Interviewer: The surface this nanobody covers is a mostly helical patch on the XisI protein from Bacteroidota, where charged and polar side chains surround hydrophobic ones.

The target sequence is: MAKALKYEKAIINFLNEYSQIKPYGFKNVNNQVIIDKKNQHYQLIRVGWHERKHVHYAVFHFDIIDGKIWIQQNRTDRPVVDELVELGIPEKDIVVACFTPVEMPEQAAA

The starting nanobody is: QVQLQESGGGLVAAGGSLRLSCAASGNDDPIFYMGWYRQAPGKERELVASIGALGITNYADSVKGRFTISRDNAKNTVYLAMASLKPEDTAVYYCAASEGVIINSGPLSESDYDYWGQGTQVTVSS

How should we read the results?

Designer: All structures and outcomes here are computed, with no experimental measurement behind them. Each step is compared with the template, the best design so far. Numbering is sequential along each chain, with no antibody scheme.

Interviewer: What does G106A in CDR3 do?

Designer: It is predicted to strengthen binding and enters the template. Glycine makes a backbone hydrogen bond to target S19. Alanine bonds to target N16 instead and rests against N16 and Q20, so its methyl group may help seat the loop on the helix.

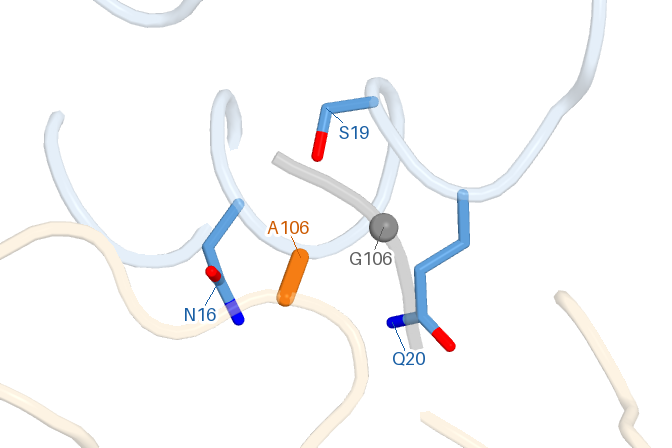
G106A beside target N16, S19 and Q20, with the old side chain gray, the new one orange and target residues blue. Throughout, dashed lines are the polar contacts of just the one model drawn; the description keeps to bonds found in a majority of the models.

Interviewer: And A53R in CDR2?

Designer: That ranks far lower. The backbone bond to target E17 survives and arginine reaches target L87, but other binder residues lose hydrogen bonds to target N13 and Q20. The long side chain may disturb the surrounding fit.

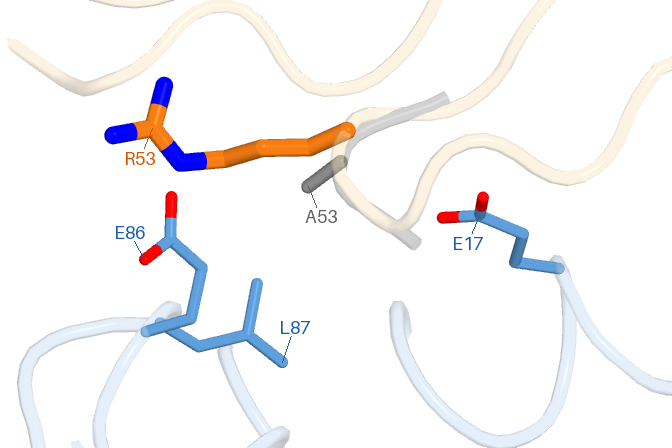
A53R with target E17, E86 and L87.

Interviewer: How does F32Q in CDR1 fare?

Designer: It is predicted to be very harmful. Phenylalanine lies against target K9, A10, N13 and L87. The mutant cannot be placed reliably, so I can only infer that a polar amide is a poor substitute for that broad hydrophobic ring.

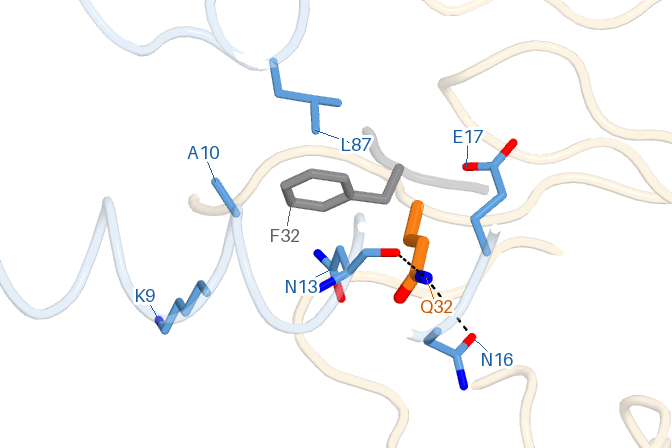
F32Q with target K9, A10, N13 and L87.

Interviewer: What about S105D in CDR3?

Designer: Predicted binding weakens sharply. Serine has a backbone hydrogen bond to target N16, while aspartate leaves the binding geometry uncertain. Negative charge may be unwelcome here, though no contacts establish that.

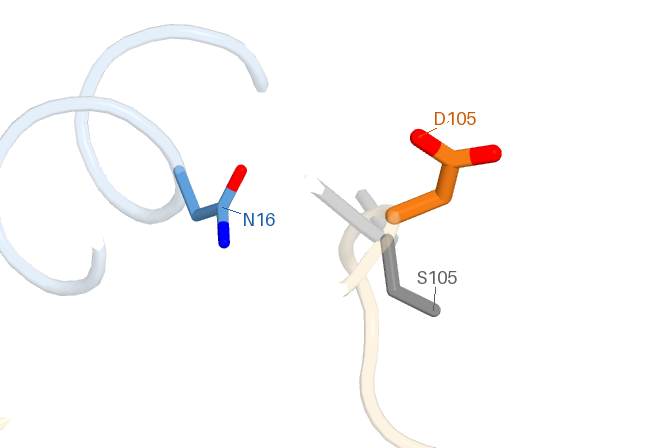
S105D beside target N16.

Interviewer: What happens with G52N in CDR2?

Designer: It ranks far below the template. Glycine only grazes target E17, and asparagine yields no trustworthy model of the complex. Perhaps the loop needs glycine's small size or unusual backbone angles.

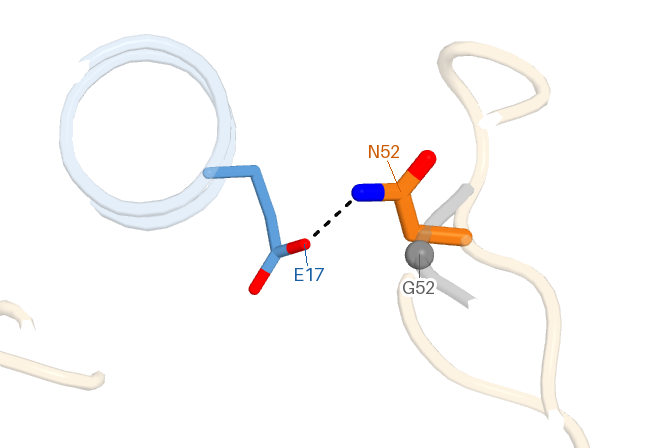
G52N beside target E17.

Interviewer: And I102V in CDR3?

Designer: This mutation is predicted to be deleterious. The residue's backbone bond moves from target K37 to N16, while binder S105 and A106 lose theirs to N16. Even a slightly shorter side chain seems to rearrange the loop.

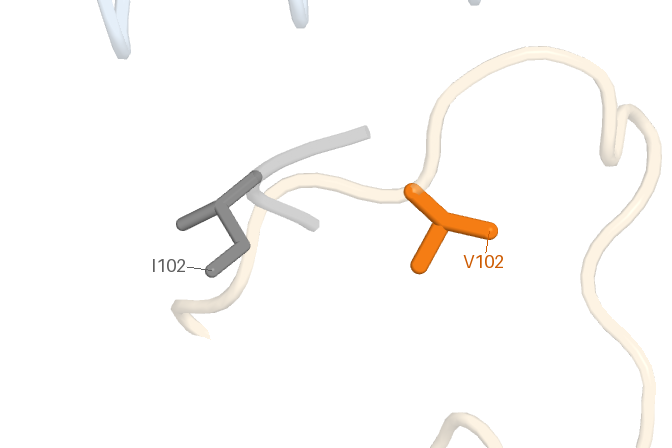
I102V, with the old binder laid onto the new pose.

Interviewer: What does L54Y do in CDR2?

Designer: It is predicted to weaken binding greatly. Leucine fits against target F14, E17 and E83. Tyrosine keeps those contacts and adds others, including a hydrogen bond to the backbone of target A10, yet binder Y33, E99 and V101 lose hydrogen bonds. Accommodating the ring apparently costs more elsewhere than it gains locally.

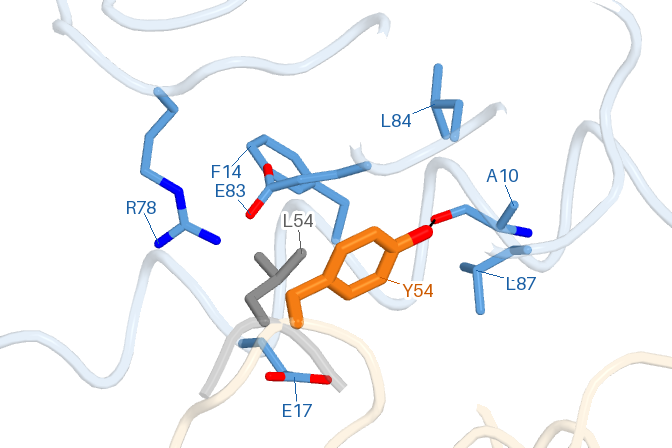
L54Y among target A10, F14, E17, R78, E83 and L87.

Interviewer: And next door, G55K?

Designer: It ranks higher and is carried forward. Lysine retains the backbone bond to target E17 and adds a salt bridge to target E86, a plausible match for this acidic area. Binder D29 also gains a salt bridge with target K9, although some contacts elsewhere disappear.

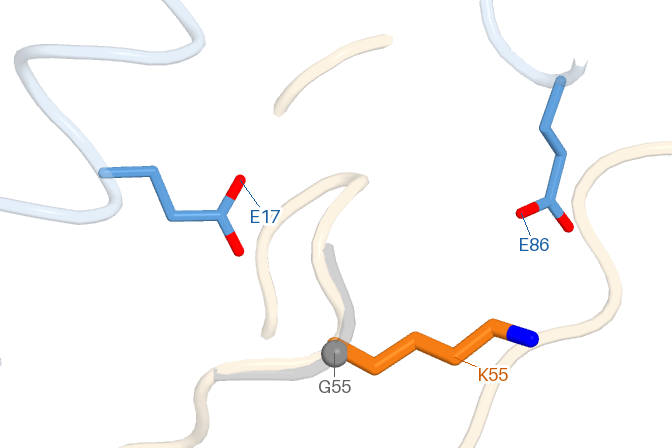
G55K with target E17 and E86.

Interviewer: How about P30I in CDR1?

Designer: That is predicted to be beneficial, so the template takes it. Proline only brushes target L87, whereas isoleucine settles against it, and binder F32 gains contact with target F14. Fuller coverage of this hydrophobic patch is the likely reason.

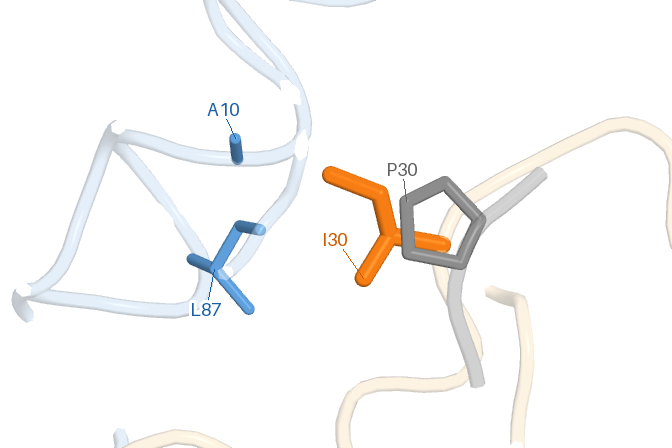
P30I near target A10 and L87.

Interviewer: What comes of pairing A53Q in CDR2 with P107G in CDR3?

Designer: The pair ranks lower. Glutamine adds a hydrogen bond to the backbone of target A10 and contact with N13, while glycine gives up proline's faint touch on target Q20. Binder F32 loses contact with target F14 and E17. This step cannot separate the mutations' effects.

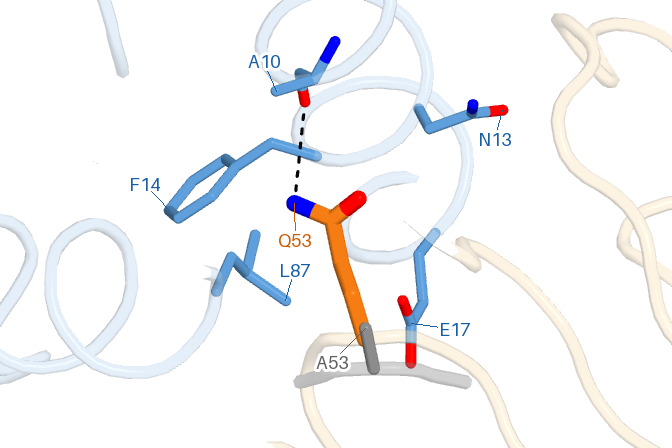
A53Q with target A10, N13, F14, E17 and L87.

Interviewer: And A53Q alone?

Designer: It is predicted to be strongly deleterious. Like alanine, glutamine bonds through its backbone to target E17 and touches L87, but binder G100 and I102 lose backbone bonds to target N13. As with arginine, extra bulk here may unsettle distant contacts.

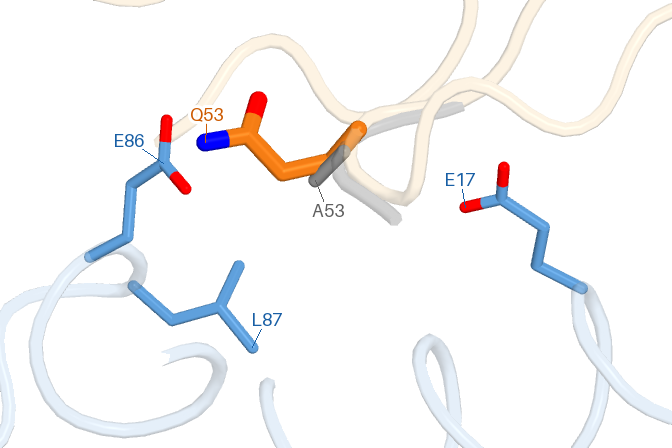
A53Q with target E17, E86 and L87.

Interviewer: What about A53Q with T57A, also in CDR2?

Designer: Together they are predicted to weaken binding. Position 53 keeps its contacts, and neither residue at 57 engages the target consistently. Binder F32 again parts from target F14 and E17, which may contribute.

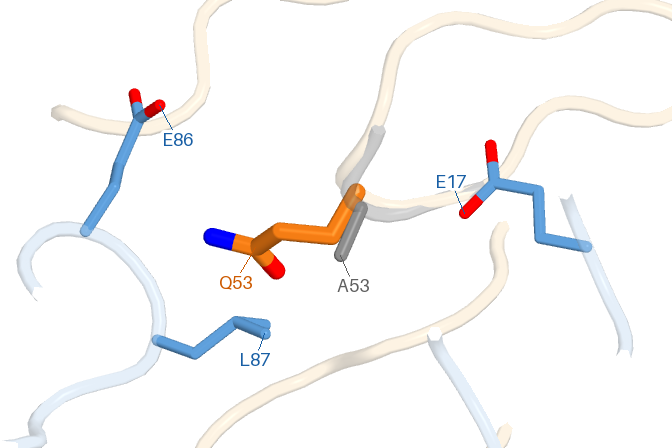
A53Q in the variant with T57A, near target E17, E86 and L87.

Interviewer: How do E99T and S105P in CDR3 fare together?

Designer: They are predicted to be helpful, and both join the template. Glutamate has no lasting target contact, whereas threonine makes a backbone bond to target K9. Proline trades serine's backbone bond to target N16 for close contact with N16 and Q20, and may stiffen the loop. Binder Y33 loses hydrogen bonds along the way. Neither mutation can be credited alone.

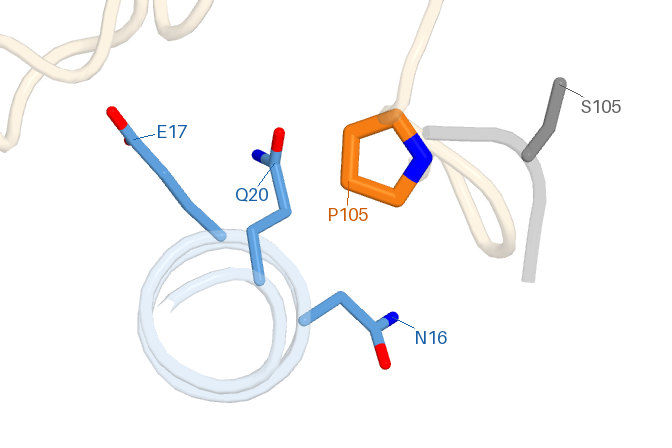
S105P near target N16, E17 and Q20, with the old binder laid onto the new pose.

Interviewer: And L54T with K55R in CDR2?

Designer: That combination ranks much lower. Threonine adds a hydrogen bond to target E17 but loses leucine's packing against Y18 and R78. Arginine forms a salt bridge with target E86 but drops the backbone bond to E17. The new polar contacts may not repay those losses, though either mutation could be responsible.

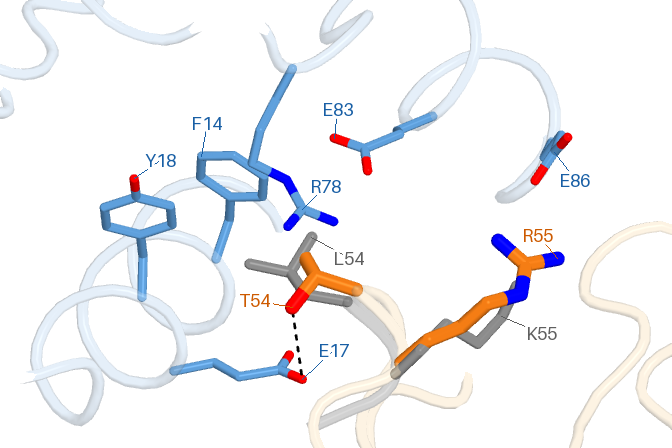
L54T and K55R with target F14, E17, Y18, R78, E83 and E86.

Interviewer: What does the reversal I30P do in CDR1?

Designer: It is predicted to be harmful. Isoleucine now contacts target K6, L87 and I89, and proline misses I89. Binder D28 also loses its backbone bond to K6, and binder N73 its contact with L87. Both directions of this swap point to the value of isoleucine's reach.

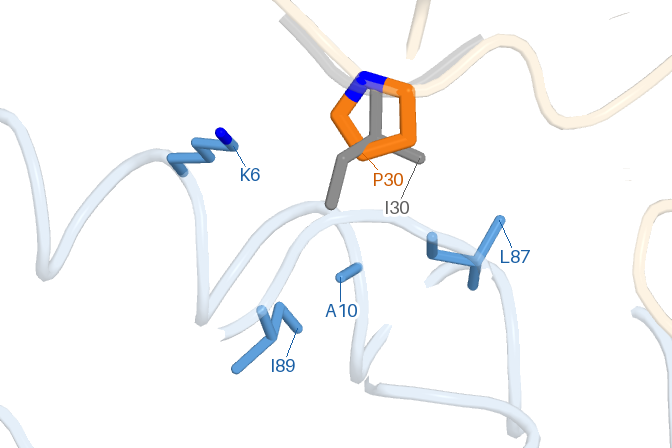
I30P with target K6, A10, L87 and I89.

Interviewer: And Y33D in CDR1?

Designer: Predicted binding is much weaker. Tyrosine lies against target E17, whereas aspartate puts a negative charge beside that glutamate, probably causing repulsion. Binder F32 also loses contact with target F14 and E17.

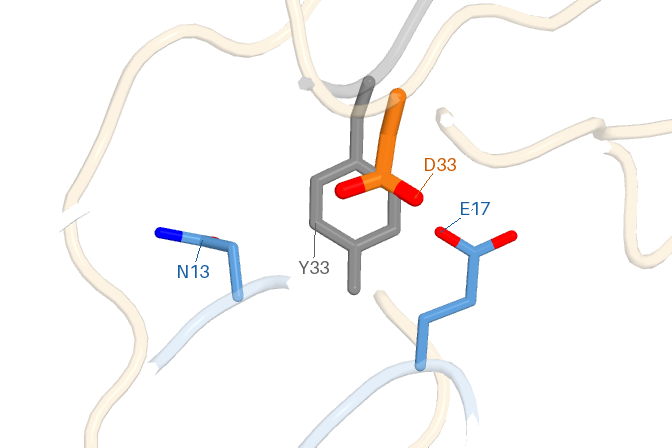
Y33D beside target N13 and E17.

Interviewer: Which design is best overall?

Designer: The template carrying P30I, G55K, E99T, S105P and G106A. It ranks far above the start, and its interface is predicted with confidence.

Its sequence is: QVQLQESGGGLVAAGGSLRLSCAASGNDDIIFYMGWYRQAPGKERELVASIGALKITNYADSVKGRFTISRDNAKNTVYLAMASLKPEDTAVYYCAASTGVIINPAPLSESDYDYWGQGTQVTVSS

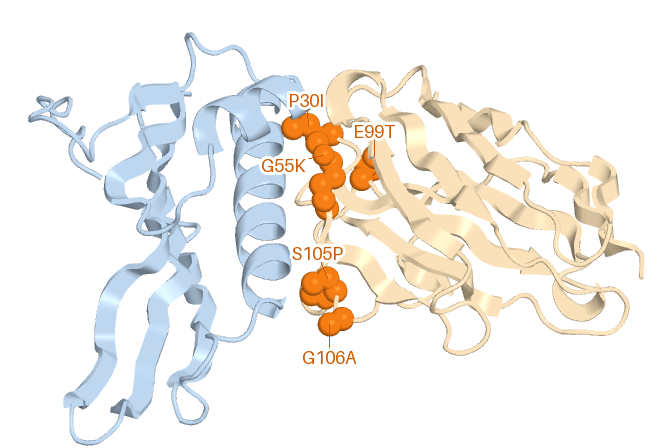
The final complex, with the target pale blue, the binder pale orange and side chains that differ from the start as orange spheres.

Interviewer: What does this target want from a binder?

Designer: The predictions favor hydrophobic side chains at binder I30, F32 and L54, which together cover target F14, Y18, L87 and I89, and an aromatic Y33 against target E17. Binder residues 53 to 56 hold E17 through backbone hydrogen bonds, with small residues preferred at 52 and 53. Lysine is favored over glycine at 55, although its salt bridge is absent from the final model.

In CDR3, the favored design makes backbone bonds to target K9, N13 and N16, keeps binder I102, and sets compact P105 and A106 against target Q20. The predictions argue against bulk at binder positions 52 and 53, tyrosine at 54, glutamine at 32 and aspartate at 33 or 105. They also caution against gaining a local contact at the expense of the surrounding interface.